Q: What surface of the target does the binder cover?

A: The binder, a nanobody, covers a face of β-strands and adjoining loops on a rhodanese-related sulfurtransferase, where hydrophobic side chains lie among polar and charged ones. All structures and binding outcomes here are computed, not measured.

Q: These are the sequences, numbered sequentially rather than by an antibody scheme.

Target: MAESEHVLDWLQSWYRSQCDGDWEHEWGVAIETLDNPGWTVRVDLEETDLADREYPRQEVIRGEHDWVMAWTSEKTFHVACGPGNLSEALRLFRAWATTSAVTGESVTP

Starting binder: DVQLQASGGGSVQAGGSLRLSCVASQNLDNVIYEGWYRQVPGSQRERVALILSDFIYYAGSVEGRFTISRDNAKNSIYLQMNNLKPEDSAVYYCRALVEGKYWGQGTQVTVSS

Modelled complex:
Amino acid sequence: MAESEHVLDWLQSWYRSQCDGDWEHEWGVAIETLDNPGWTVRVDLEETDLADREYPRQEVIRGEHDWVMAWTSEKTFHVACGPGNLSEALRLFRAWATTSAVTGESVTP
Amino acid sequence: DVQLQASGGGSVQAGGSLRLSCVASQNLDNVIYEGWYRQVPGSQRERVALILSDFIYYAGSVEGRFTISRDNAKNSIYLQMNNLKPEDSAVYYCRALVEGKYWGQGTQVTVSS
Repeated sequence: MAESEHVLDWLQSWYRSQCDGDWEHEWGVAIETLDNPGWTVRVDLEETDLADREYPRQEVIRGEHDWVMAWTSEKTFHVACGPGNLSEALRLFRAWATTSAVTGESVTP
Repeated sequence: DVQLQASGGGSVQAGGSLRLSCVASQNLDNVIYEGWYRQVPGSQRERVALILSDFIYYAGSVEGRFTISRDNAKNSIYLQMNNLKPEDSAVYYCRALVEGKYWGQGTQVTVSS
């Protein structure tokens, strides 16, 4: 089956690929709402292929309720966003996690 | 966790000014957003000012009269309130979000007509 274009299905697959009987007892993914309003997403990268990969703080502000901020810190990928930007936020993680696919460096064990 | 201490409230005549201060217990360099909120007892809380990255947004009712600012060296956020009106009377709360919510101690503002 071809990989789904839905970012949530991709995130599920990524999470499953990290689960080895050990990782999932310490680490994971958290998605929470903000009362601003908005969302935060935190993805633990410890002991994954992405652990030492950096995402410098990137901020895209299109309006009071239309924004995304993403960065890595302490082996964790963070993104926060406006109330309608959750899918955009998750696509930033997917794009970053798979950036090397075109160059042949993507997910190289 | 981060604690926020709000101060600078008080009583003032309509047309007057006040400056509120909010001091954080630790560094705010990695904050997602910072803001000021106000609430009249029995009413819903209203966000009056927001710093989001380098952008600032105000509630329509205070735009042009209130100015939010940040002083990173002092771990502080300020709200300059000019041309105050009786409808600005409320308890004002500051907030800075790093990885969760933080509520500061409120400070009362009373504007006499």

What holds them together?

A: The binder's CDR1 and CDR2 cover the target's Ile61, Trp67, Met69 and Trp71. Its framework Arg47 hydrogen-bonds to Asn36 and pairs with Glu64, while Arg95 in CDR3 pairs with Asp35. Throughout, edited residues are the binder's and their partners are the target's. Each candidate is compared with the baseline, the best design so far.

Q: In CDR1, Val31 makes a backbone hydrogen bond to Arg57 and Tyr33 touches Asn36. Leu52 in CDR2 lies against Ile61, Trp67 and Met69. How does V31F+Y33Q+L52Y affect the favourability of binding?

A: It is predicted to drop sharply. No reliable pose emerges, so no single edit can be blamed.

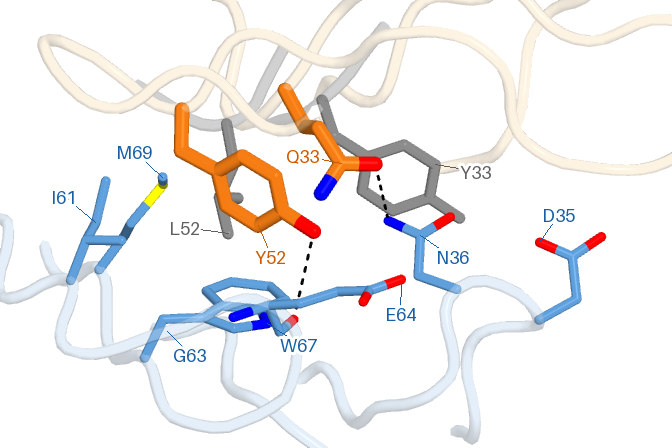
L52Y and Y33Q near Asn36, Ile61, Trp67 and Met69, with old side chains gray, new ones orange and target residues blue. In every panel, a dashed line is a polar contact in that particular model; the description keeps to bonds found in a majority of the models.

Q: Ile32 in CDR1 rests on Trp67, Met69, Trp71 and Ala80. In CDR2, Leu50 grazes Asn36 and Glu64, and Tyr57 meets Gly63 and Glu64. Would I32L+L50Y+Y57Q bind any differently?

A: Yes, more weakly in the prediction. Its placement is too uncertain to show why.

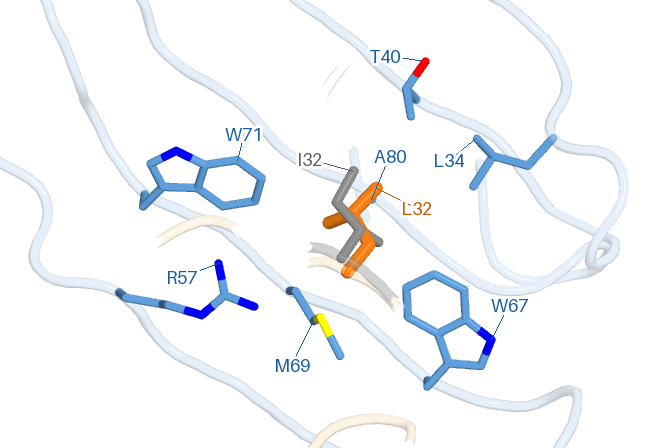
I32L with Trp67, Met69, Trp71 and Ala80.

Q: I32Y+Y33L+L97G changes those CDR1 contacts and Leu97 in CDR3, which touches Leu34. Good or bad?

A: Very bad for predicted binding, with no dependable pose. Tyrosine may crowd the hydrophobic patch and glycine gives up a side chain, but neither is tested alone.

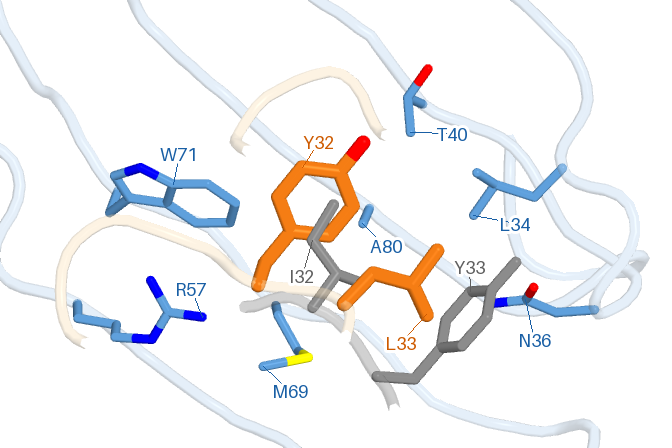
I32Y and Y33L near Asn36, Met69 and Trp71.

Q: Ser53 in CDR2 hydrogen-bonds to Glu59 and touches Ile61. Does S53K bind more or less avidly?

A: About equally, as modelled. Lysine touches both and forms a salt bridge with Glu59, perhaps merely trading one polar interaction for another.

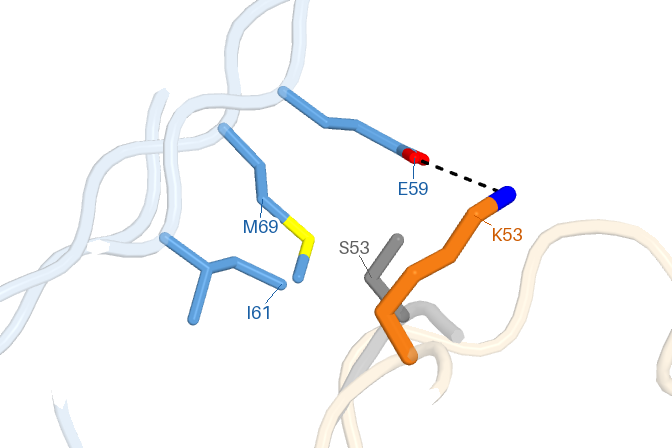
S53K with Glu59, Ile61 and Met69.

Q: Y33I+L52F+E99L alters the Asn36 contact, the leucine on Ile61, Trp67 and Met69, and Glu99 in CDR3, which has no steady partner. Does it help or hurt?

A: It hurts predicted binding badly, and the pose is unresolved. This and the earlier ring at position 52 may both be too bulky, though each comes with other edits.

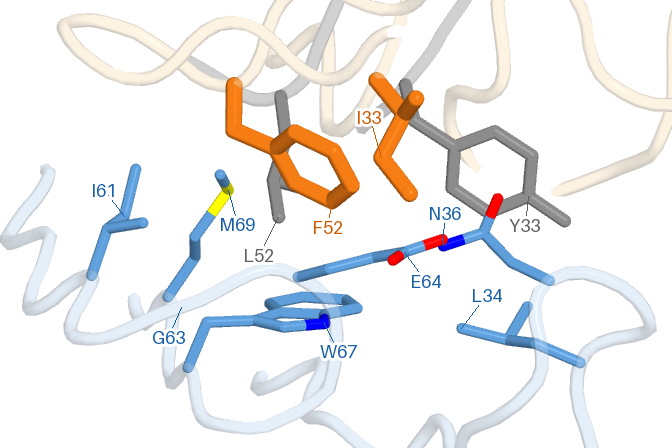
L52F and Y33I near Asn36, Ile61 and Trp67.

Q: Any benefit from E99H, at that same unpartnered position?

A: No predicted benefit or harm. Histidine finds no lasting contact either.

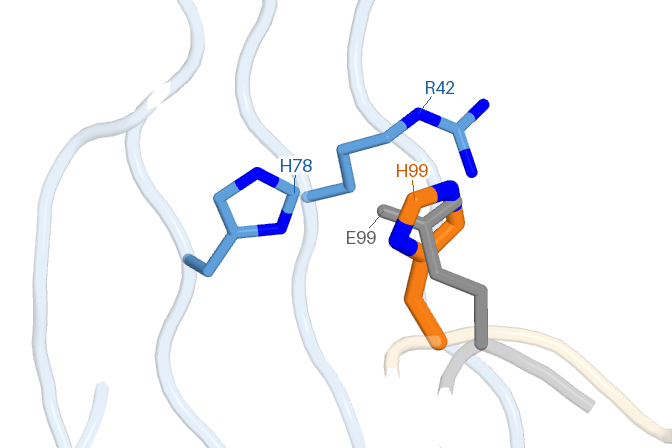
E99H with Arg42 and His78.

Q: Y33R+L50K+Y57S replaces side chains near Asn36, Gly63 and Glu64. What happens to favourability?

A: The computed favourability falls steeply, with no trustworthy pose. Acidic neighbours such as Glu64 evidently do not guarantee a gain from added positive charge.

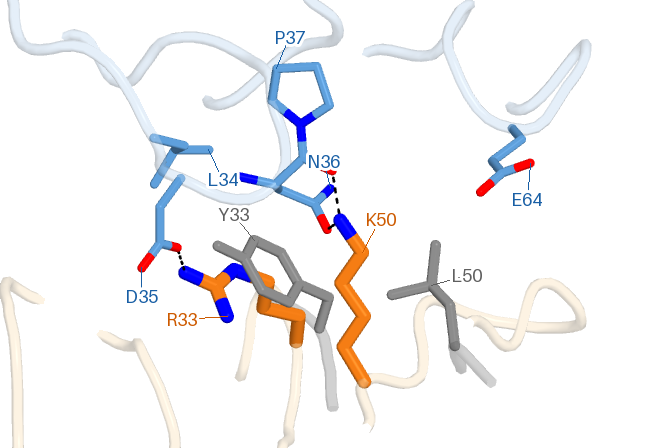
Y33R and L50K near Asp35, Asn36 and Glu64.

Q: Phe55 in CDR2 leans on Ile61, Tyr57 on Gly63 and Glu64, and Leu97 on Leu34. Would F55N+Y57N+L97W change binding?

A: Yes, it is expected to weaken. Tryptophan reaches Leu34 and Asp35, while the asparagines keep Ile61 and Glu64 but lose Gly63. Giving up the CDR2 rings may cost more than tryptophan adds.

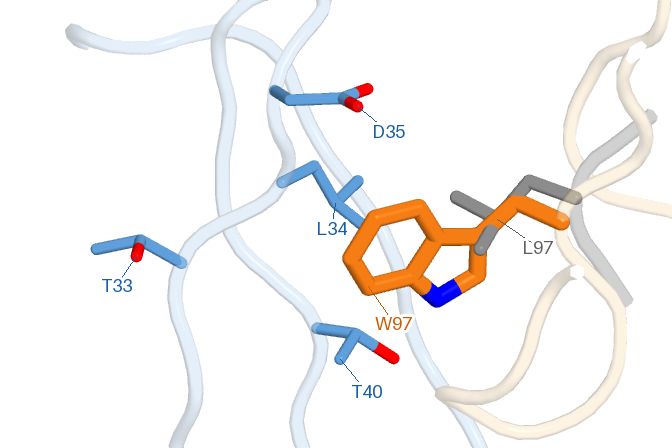
L97W with Leu34, Asp35 and Thr40.

Q: I32V shortens the side chain on Trp67, Met69, Trp71 and Ala80. Good or bad?

A: Good, by prediction, and it becomes the baseline. Valine keeps all those partners, and the binder's Glu99 now hydrogen-bonds to Ser73 and touches His78. Losing a methyl group may let the nanobody seat better.

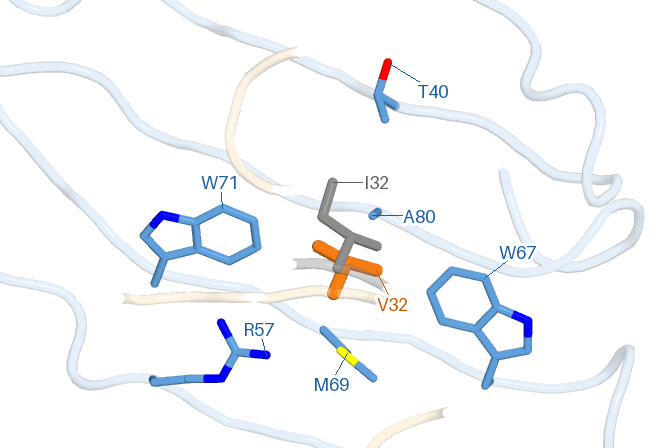
I32V with Trp67, Met69, Trp71 and Ala80.

Q: V32M+Y57R+E99W replaces that valine, that glutamate, and Tyr57, now hydrogen-bonded to Glu64's backbone. More or less avid?

A: Less avid in the model, and the pose shifts. Methionine reaches Arg57 but leaves Trp67 and Ala80, while neither the new arginine nor the tryptophan finds a steady partner. Any of these losses could contribute.

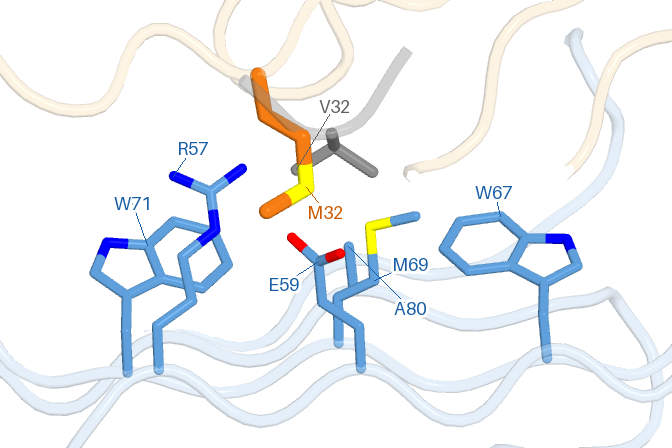
V32M with Arg57, Trp67, Met69 and Trp71.

Q: Y33F+Y57N+E99I changes the residues on Asn36, on Glu64, and on Ser73 and His78. Help or hurt?

A: It is predicted to hurt greatly, leaving no credible pose. Lost hydrogen bonds from positions 57 and 99 are a possible cause.

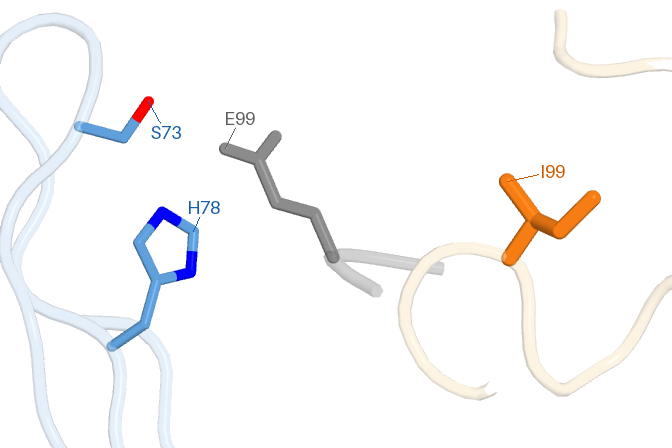
E99I near Ser73 and His78, with the variant laid onto the baseline's pose.

Q: S53G removes the side chain that meets Glu59 and Ile61. Any benefit?

A: Neither benefit nor harm is predicted. Glycine only brushes those residues and Met69, so serine's hydrogen bond seems dispensable.

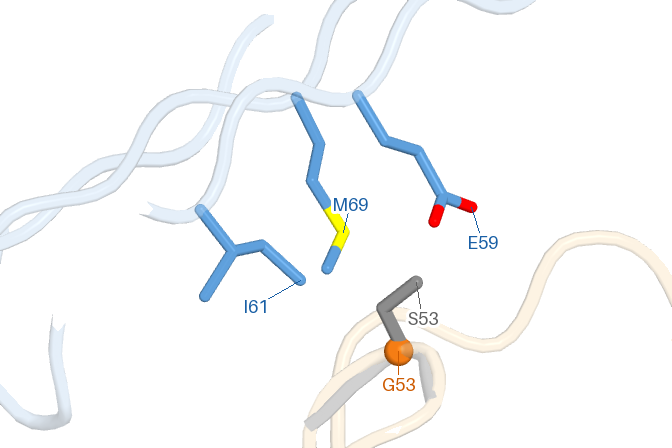
S53G with Glu59, Ile61 and Met69.

Q: L52M+S53G makes that same edit and replaces the leucine on Ile61, Trp67 and Met69. How does favourability respond?

A: It is essentially unaffected in the model. Methionine keeps leucine's partners, suggesting that a flexible hydrophobic chain also fits. The baseline stays.

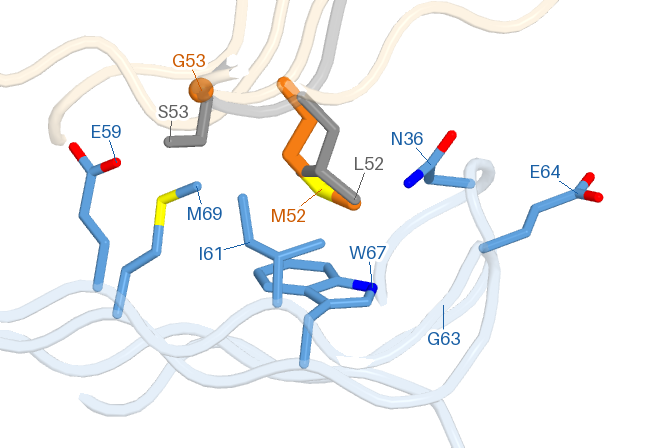
L52M and S53G with Glu59, Ile61, Trp67 and Met69.

Q: Tyr33 touches Asn36, Leu97 touches Leu34, and Val98 in CDR3 skims Trp71. Would Y33F+L97Y+V98T bind differently?

A: Yes, it is predicted to bind more strongly, and all three edits carry forward. Phe33 keeps Asn36, Tyr97 spans Leu34 and Thr40, and Thr98 has no steady partner. The binder's Glu99 also gains packing and a hydrogen bond with Trp71. Broader CDR3 contact may explain the gain, but no edit is isolated.

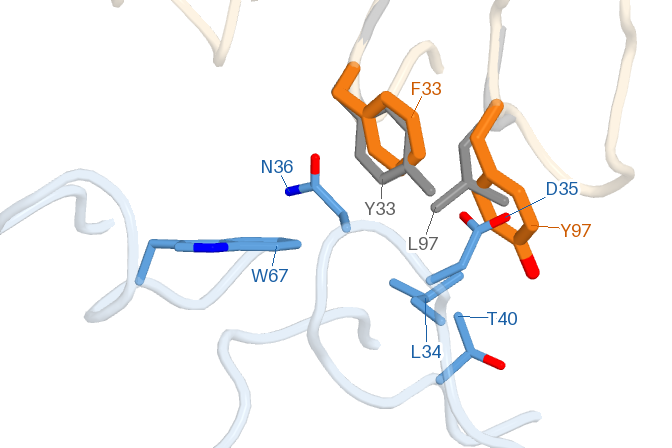
Y33F and L97Y with Leu34, Asn36 and Thr40.

Q: V31D+Y97I replaces the valine whose backbone bonds to Arg57 and the tyrosine on Leu34 and Thr40. Good or bad?

A: Very bad, as computed. Without a settled pose, the added charge and the lost ring both remain suspects.

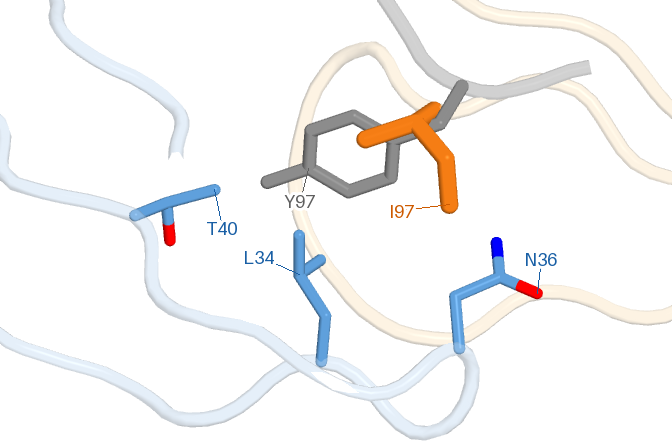
Y97I with Leu34, Asn36 and Thr40.

Q: Glu99 now hydrogen-bonds to Trp71 and Ser73 and touches His78. Is E99V more or less avid?

A: Less avid, by prediction. Valine holds none of these contacts, being short and unable to hydrogen-bond through its side chain. Replacing glutamate with histidine was probably harmless earlier because it was not yet engaged.

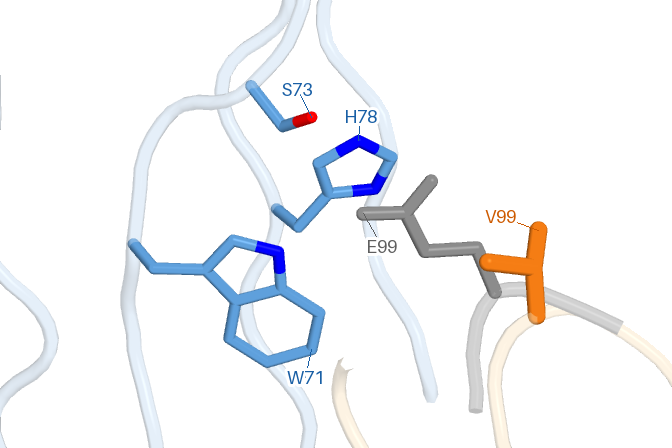
E99V with Trp71, Ser73 and His78.

Q: Does V32T, at the valine on Trp67, Met69, Trp71 and Ala80, help or hurt?

A: It hurts modelled binding. Threonine keeps Trp67 and Met69 but loses Trp71 and Ala80. It resembles valine in shape, so its hydroxyl probably suits this nonpolar patch poorly.

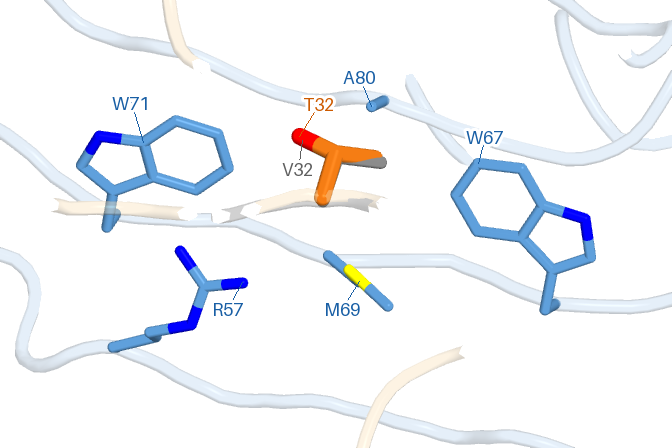
V32T with Trp67, Met69, Trp71 and Ala80.

Q: Ser53 still meets Glu59 and Ile61, and Lys101 in CDR3 grazes the target's Thr33. Any benefit from S53G+K101D?

A: Yes, a predicted benefit, and both edits are kept. Glycine makes only glancing contact and aspartate has no steady partner, but the backbone of the binder's Glu99 gains a hydrogen bond to Arg42. S53G alone was neutral on an earlier baseline, which points tentatively to K101D, perhaps through the loop's shape or charge.

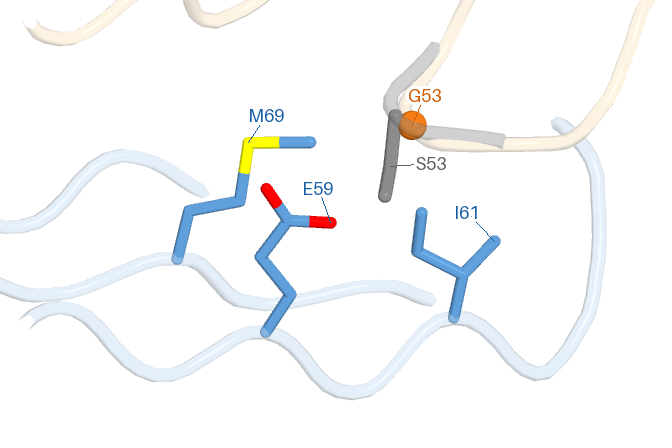
S53G with Glu59, Ile61 and Met69.

Q: Which design is best overall?

A: That last candidate, I32V+Y33F+S53G+L97Y+V98T+K101D relative to the start. It is predicted to bind far better than the starting nanobody, with a confidently modelled interface.

Final binder: DVQLQASGGGSVQAGGSLRLSCVASQNLDNVVFEGWYRQVPGSQRERVALILGDFIYYAGSVEGRFTISRDNAKNSIYLQMNNLKPEDSAVYYCRAYTEGDYWGQGTQVTVSS

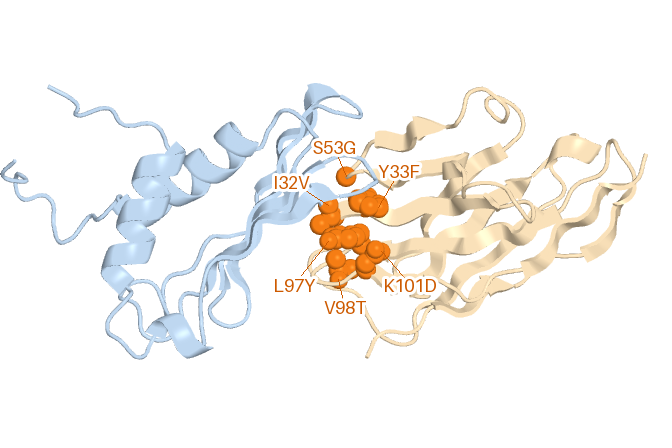
The whole final complex, with the target pale blue, the binder pale orange and side chains that differ from the start as orange spheres.

Q: What does this target want from a binder?

A: The predictions favor a small nonpolar side chain at binder position 32, against Trp67, Met69, Trp71 and Ala80, with leucine or methionine at 52 beside Ile61. They favor glutamate at 99 for hydrogen bonds around Trp71 and Ser73, despite the like charge of Glu74 nearby.

The best design also has aromatic rings at 33, 55, 57 and 97, on Asn36, Ile61, Glu64 and Leu34 respectively, though none is tested alone. Its Val31 backbone bonds to Arg57, and its unedited Arg47 and Arg95 pair with Glu64 and Asp35. Position 53 is tolerant, and aspartate at 101 may help indirectly.

The predictions argue against a polar side chain at 32 and a hydrophobic replacement for an engaged Glu99. Less certainly, since these edits come only in combinations, they disfavor extra bulk at 32, rings at 52 and removing the tyrosine at 57.